# Tuning a minibinder against a Nonomuraea acyl-CoA thioesterase

The starting design is a 73-residue minibinder with two short strands and two helices, modelled against an acyl-CoA thioesterase from Nonomuraea.

Target sequence: MVRFADIDSLGHVNNVRFLDYLEDARFEMFHLDPHRAGDGPFSSLVVAKHEIEYRRPLDFRAEPVRVETWVTEIRAVRFTLEHQILDDHDLYVTARSVIVAYDVKRGAPRRLNEDELAYLKRFAE

Starting binder: SPPPGYYGFANGKLRLPNDDADPAANIENRRRQIRAAREIIRDLEEAADPDQDDIAYFKGLLAQLERKLAALQ

Backbone model:
Amino acid sequence: MVRFADIDSLGHVNNVRFLDYLEDARFEMFHLDPHRAGDGPFSSLVVAKHEIEYRRPLDFRAEPVRVETWVTEIRAVRFTLEHQILDDHDLYVTARSVIVAYDVKRGAPRRLNEDELAYLKRFAE
Amino acid sequence: SPPPGYYGFANGKLRLPNDDADPAANIENRRRQIRAAREIIRDLEEAADPDQDDIAYFKGLLAQLERKLAALQ
């Protein structure tokens, strides 16, 4: 059973759930698809910041939506993603996420490598 | 509007159900993600010079995906 904490009092998707959708999109974009293409997967990515705007409520039993993602800024150790959650009729969420490439053992940012940069540039403005 | 080179997740197939609205589809998506993470880990472990940081990162992702799957069952 879906709890009230998972949806708002009007039957709309809880705002926290949109972050899960964005996380799933990043998993597919940066880990799954590069691996399937024979490229090395991105590794050790951390979200430093989300800015999210809830433009329109999404009904709990709504039609399928898609996440569209592109790159707006690339730096030595980080990049910025723009996301939209939408369907053919409406735009529900816009988001901007700052992603940092990270060296987990050092606990510090690492440089994006050449393959990562080339991949990001395919989706850049 | 996104630029022509944007990445489209789900490609029109992502459903935004609650977990109860379409549990079979949610379970299958999590199983697919888990299989992919396991393949990545296997390939990293079988590399000539395995990168232990990369392996640990994807094992963390796998554990998170397994918890999400368990929550659906």

The binder's helices lie against a target helix, covering its Phe27 and His31 and forming salt bridges to its acidic Glu23, Asp24 and Glu28. The binder's N-terminal loop and strands reach toward target Tyr21, Pro64 and Trp70. All structures and outcomes here are computed, with binding judged by a model's score rather than measured.

Each mutant is compared with the parent sequence, meaning the best design so far.

1. What does L16H/N18D/Y57D do? Prediction: It is inferior by the score, with no reliable pose. In the parent, Leu16 touches target Tyr21 and Asn18 touches target Phe60, while Tyr57 on helix 2 hydrogen-bonds to target His31 and the Leu45 backbone. Aspartate lacks tyrosine's reach, a plausible cost, though all three substitutions may contribute.

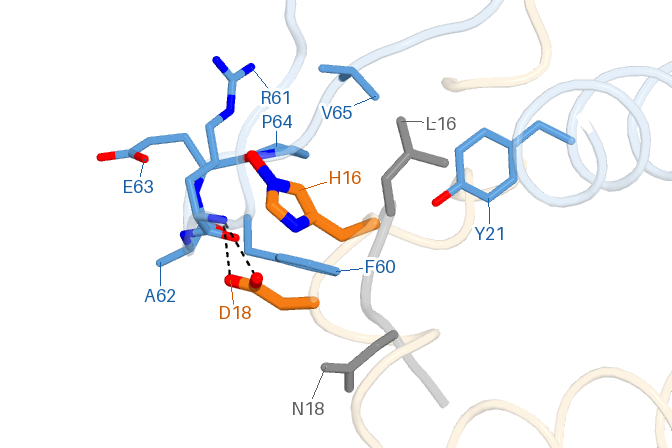
L16H and N18D near target Tyr21 and Phe60, with old side chains gray, new ones orange and target residues blue. Dashes in these pictures mark polar contacts in a single prediction; the text counts only contacts that most of the models share.

2. How does Y7F/F9T/D54E fare? Prediction: The score is about unchanged. Loop residue 7 loses its hydrogen bonds to target Asp33 and Thr69, and strand residue 9 leaves target Glu28. Glu54 keeps the hydrogen bond to target Ser43. The lost contacts appear dispensable in this setting, and the parent stays.

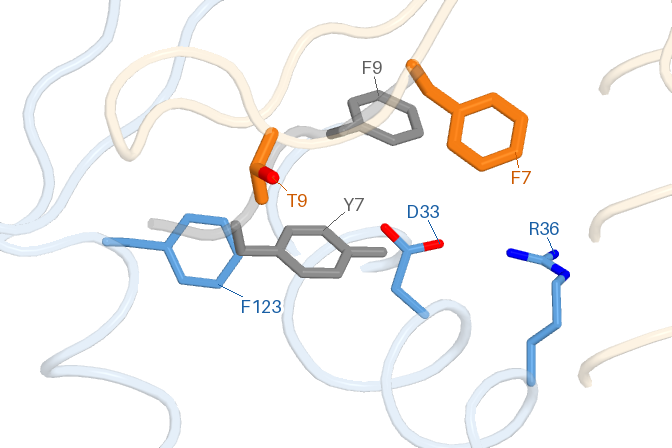
Y7F and F9T near target Asp33, Arg36 and Phe123, with the old binder overlaid on the new pose.

3. What about two larger side chains, D19E/F58W? Prediction: Weaker binding is expected, and the model cannot place the mutant confidently. Loop residue Asp19 normally pairs with target Arg17, and Phe58 on helix 2 rests against target His31, Pro41 and Ser43. Both substitutions keep their chemical class, so size may matter at either site.

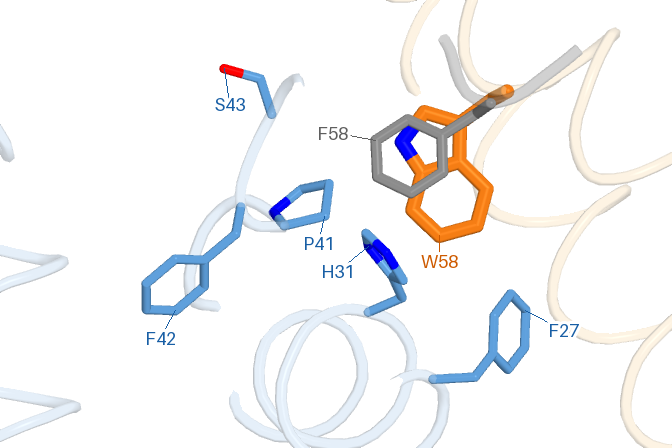
F58W beside target Phe27, His31, Pro41 and Ser43.

4. Where does Y7L/Q33W/L61H land? Prediction: It scores below the parent, with an uncertain pose. Gln33 and Leu61 both contact target Phe27 in the parent, and a bulky tryptophan or polar histidine may suit that ring poorly. Leu7 also lacks the hydroxyl that bonds to target Asp33, although mutant 2 tolerates that loss.

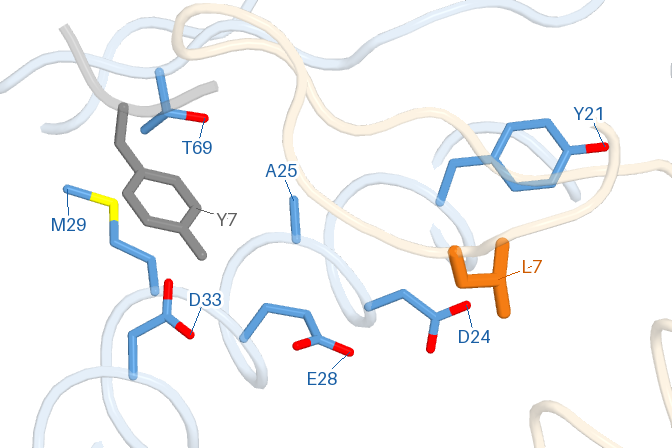
Y7L, placed on the parent's pose, near target Glu28, Met29 and Asp33.

5. What follows from R15N/L16A/L61F? Prediction: Binding is predicted to be much the same, so the parent stays. On strand 2, packing against target Pro64 and Tyr21 gives way to glancing contacts. Phe61 keeps target Phe27 but loses target His31. Neither original strand side chain seems essential here.

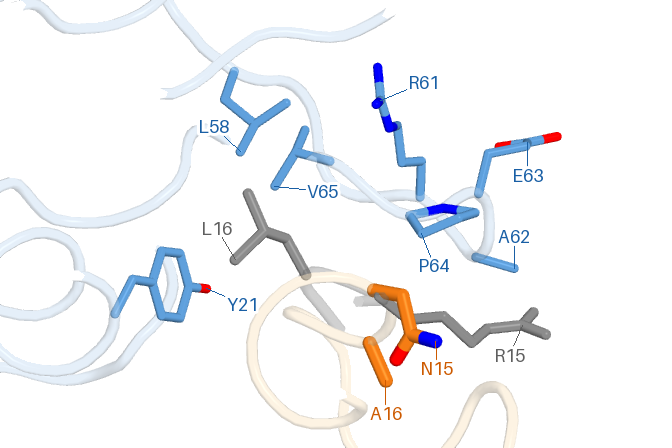
L16A and R15N near target Tyr21, Arg61 and Pro64.

6. How does P4A/R32Y/L65V compare? Prediction: This mutant is predicted to bind far more tightly and becomes the parent sequence. Arg32 on helix 1 pairs with target Glu28 but sits close to the positive target Arg36. Tyrosine replaces that likely repulsion with a hydrogen bond to the same arginine. This is a plausible explanation, though not an isolated effect: Val65 still packs against target Phe27, and position 4 has no lasting contact either way.

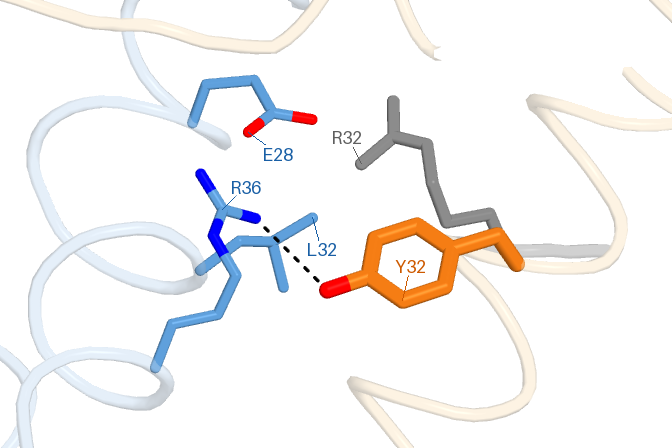
R32Y with target Glu28, Leu32 and Arg36.

7. What happens with D19R/K68M? Prediction: It is far inferior by the score. Arg19 gives up the salt bridge to target Arg17. On helix 2, Lys68 bridges target Glu23 and Asp24, whereas methionine only brushes the glutamate. Losing charge pairs at both sites probably explains the drop.

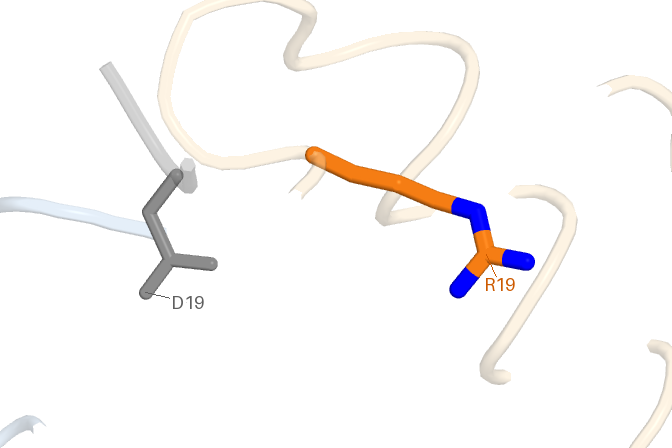
D19R, with the old binder overlaid on the new pose and no target residue near enough to draw.

8. And Y6D/F9V/I40T? Prediction: Much weaker binding is predicted, and no dependable pose emerges. In this parent, Tyr6 hydrogen-bonds to target Glu28, Phe9 lies against a target patch including Met29 and Phe123, and Ile40 meets target His35. All three substitutions remove nonpolar surface, and Asp6 could also repel the glutamate.

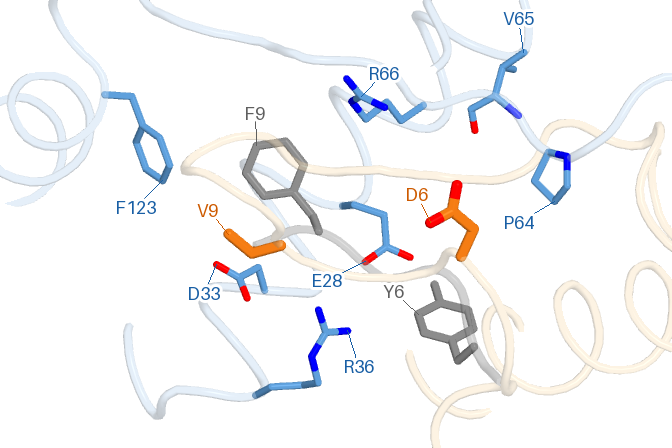
F9V and Y6D, placed on the parent's pose, with target Glu28, Arg66 and Phe123.

9. What do three glutamines, Y7Q/D19Q/D54Q, bring? Prediction: The mutant is predicted to bind more weakly. Gln19 loses the salt bridge to target Arg17, and Gln54 touches target Ser43 without the former hydrogen bond. Tyr7 has little contact to lose in this parent, so the aspartates seem the likelier cause.

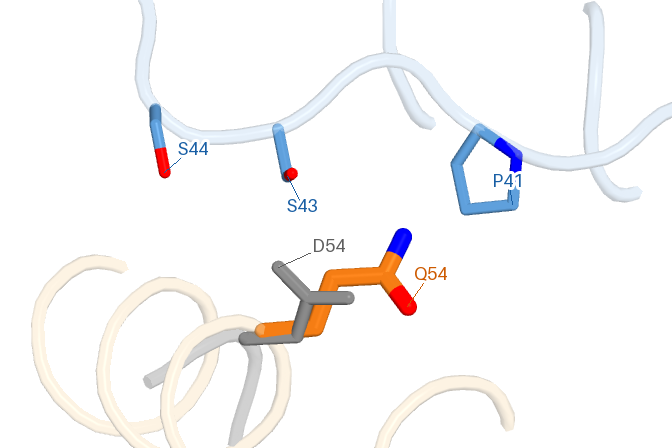
D54Q beside target Pro41, Ser43 and Ser44.

10. How does F9S/A21F/F58L perform? Prediction: The score puts it far below the parent. Loop residue 21 goes from grazing the target to packing against its Val13, Leu58, Phe60 and Arg61. However, Ser9 retains only target Phe123, and Leu58 loses target Pro41. The added ring apparently cannot offset the two removed, or is itself a poor fit.

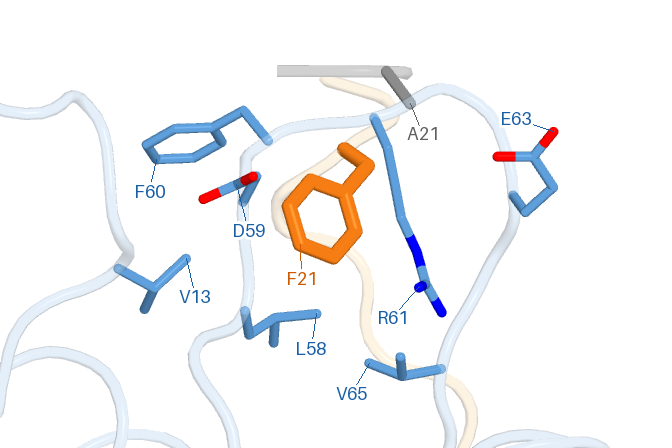
A21F with target Val13, Leu58, Phe60 and Arg61.

11. What is the effect of R15F/R30Q/F58L? Prediction: It is expected to bind much more weakly, and its pose is unresolved. Neutral glutamine cannot reproduce the salt bridge from Arg30 on helix 1 to target Asp24. F58L again removes the ring beside target His31 and Pro41. Either could matter, whereas Arg15 only skims the target.

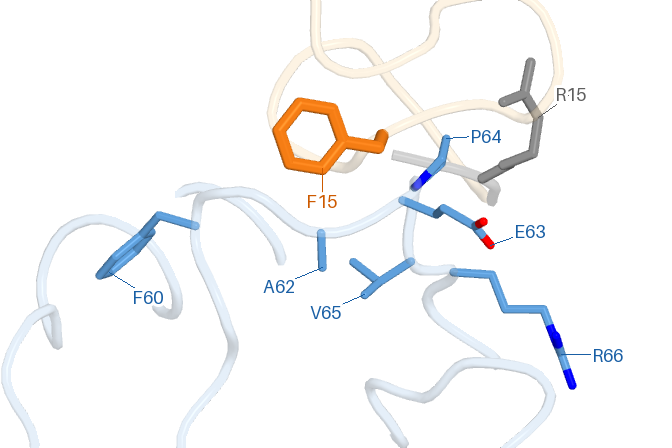
R15F, placed on the parent's pose, near target Pro64, Val65 and Arg66.

12. Where does K13V/A48E rank? Prediction: Far inferior by the score. Val13 on strand 2 keeps lysine's contact with target Glu68 and adds target Arg66, while loop position 48 has no steady contact before or after. The binder becomes more negative against an acidic partner, but the contacts themselves do not explain so large a drop.

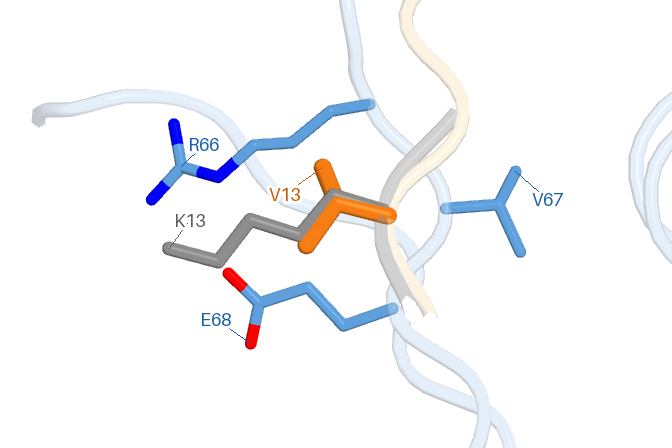
K13V beside target Arg66, Val67 and Glu68.

13. What comes of N18W/R30K/L61S? Prediction: Modelled binding is much weaker, without a trustworthy pose. Serine removes the nonpolar bulk that Leu61 sets against target Phe27 and His31. Lys30 keeps its charge but may not reach target Asp24 as arginine does, and Trp18 could crowd the lightly touched target loop around Phe60.

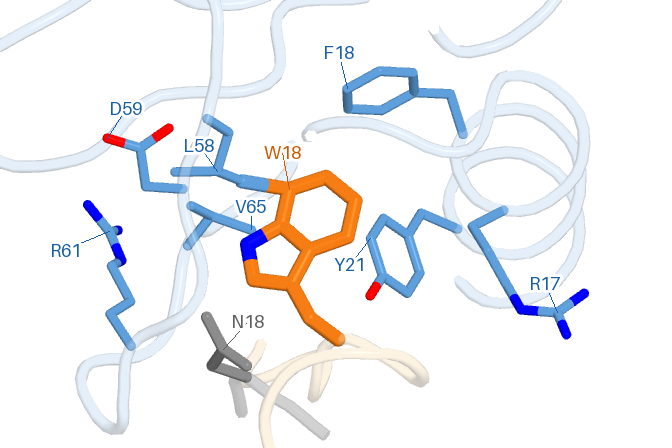
N18W near target Arg17, Tyr21 and Arg61.

14. How about L14E/L16H/N18K? Prediction: The mutant is predicted to bind far more weakly. In the parent, Leu14 and Leu16 form backbone hydrogen bonds with target Val67 and Val65, while their side chains meet target Ala25 and Tyr21. With polar replacements the pose shifts: both contact target Pro64, and Lys18 bonds to the backbone of target Arg61. The lost strand pairing probably outweighs these new contacts.

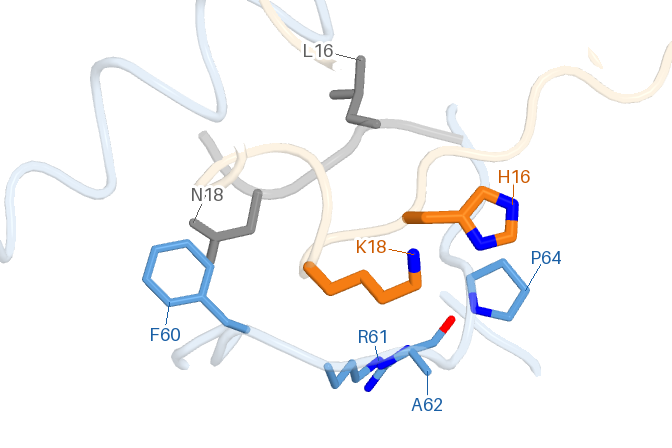
N18K and L16H near target Arg61, Ala62 and Pro64, with the old binder overlaid on the new pose.

15. What do the smaller residues of K13T/R15V/A36G do? Prediction: This mutant is superior by the score and becomes the parent sequence. Thr13 loses contact with target Glu68, while Val15 and Gly36, like their predecessors, only graze the target. These contacts do not explain the gain. Threonine and valine may stabilize strand 2, although valine at 13 accompanies a large drop in mutant 12. Elsewhere, Tyr32 gains a hydrogen bond to target Glu28, which may help.

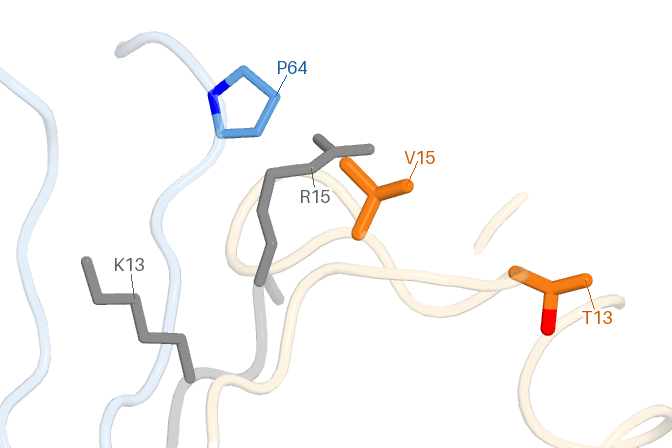
K13T and R15V with target Pro64, the old binder overlaid on the new pose.

16. How does L61F/Q64M turn out? Prediction: Binding is predicted to weaken. Phe61 again keeps target Phe27 and loses target His31, and Met64 cannot make glutamine's hydrogen bond to target Glu23. Since mutant 5 tolerates L61F, the lost hydrogen bond is a reasonable suspect, though the backgrounds differ.

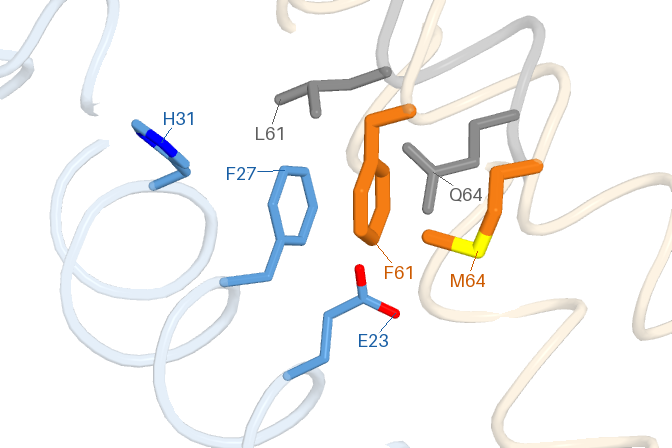
L61F and Q64M with target Glu23, Phe27 and His31.

17. What results from L16I/R30E/E39R? Prediction: It is far inferior by the score and has no convincing pose. Glu30 puts a negative charge where arginine pairs with target Asp24, probably turning attraction into repulsion. Ile16 may also disturb packing against target Tyr21, while the original Glu39 merely brushes target His35.

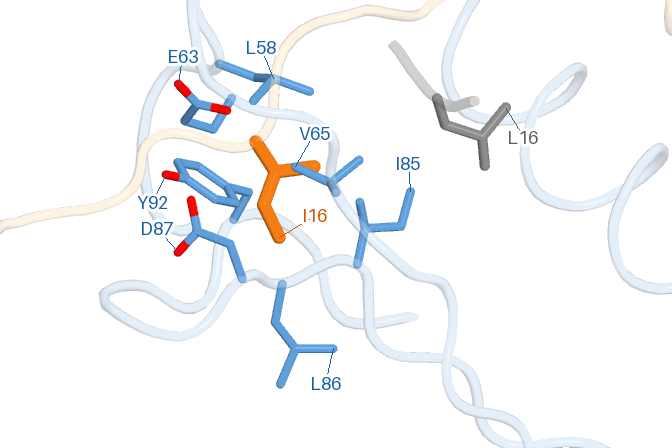
L16I, placed on the parent's pose, with target Leu58, Val65 and Ile85.

18. What does N26R/N29F change? Prediction: Tighter binding is predicted, and both substitutions are kept. The original asparagines on helix 1 have little or no target contact. Arg26 now forms salt bridges with target Asp20 and Asp24 and lies against target Tyr21, while Phe29 packs against target Asp24. Arg30 also gains a bridge to target Asp20. Better charge matching and added packing may both contribute.

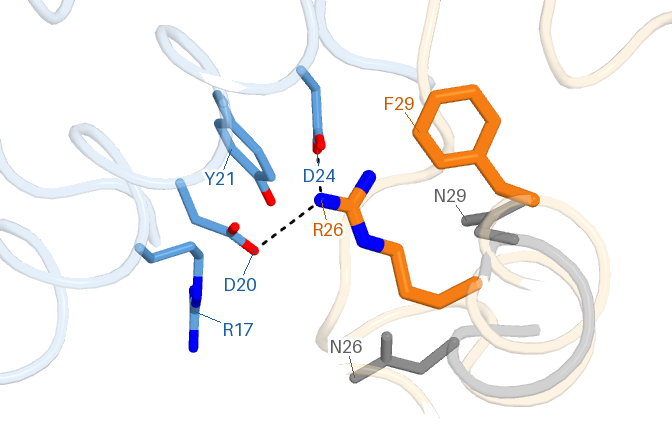
N26R and N29F with target Arg17, Asp20, Tyr21 and Asp24.

The best design is mutant 18, which carries P4A/K13T/R15V/N26R/N29F/R32Y/A36G/L65V. It is predicted to bind far more tightly than the start, with a confidently modelled interface.

Final binder: SPPAGYYGFANGTLVLPNDDADPAARIEFRRYQIRGAREIIRDLEEAADPDQDDIAYFKGLLAQVERKLAALQ

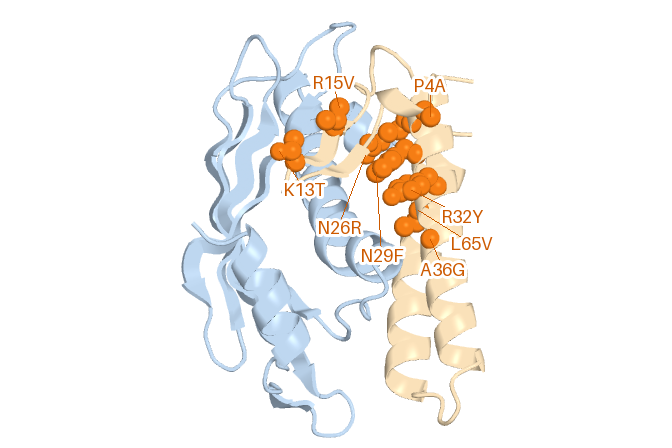
The final complex, with the target pale blue, the binder pale orange and side chains that differ from the start as orange spheres.

For this target, the predictions favor positive side chains at binder positions 26, 30 and 68, facing target Asp20, Glu23 and Asp24. They favor aspartate at 19, opposite target Arg17, and a neutral hydrogen-bonding tyrosine at 32, between the oppositely charged target Glu28 and Arg36.

Around target Phe27 and His31, the favored surface is aromatic and nonpolar, built from binder Tyr57, Phe58, Leu61 and Val65. Nonpolar residues also suit positions 14 and 16, where the binder's backbone pairs with the target strand.

The predictions argue against neutralizing or reversing the paired charges, making positions 14, 16 or 61 polar, and replacing the rings at 57 and 58. Even the conservative D19E, R30K and F58W appear only in lower-scoring mutants. Because every mutant combines substitutions, each of these preferences remains an inference.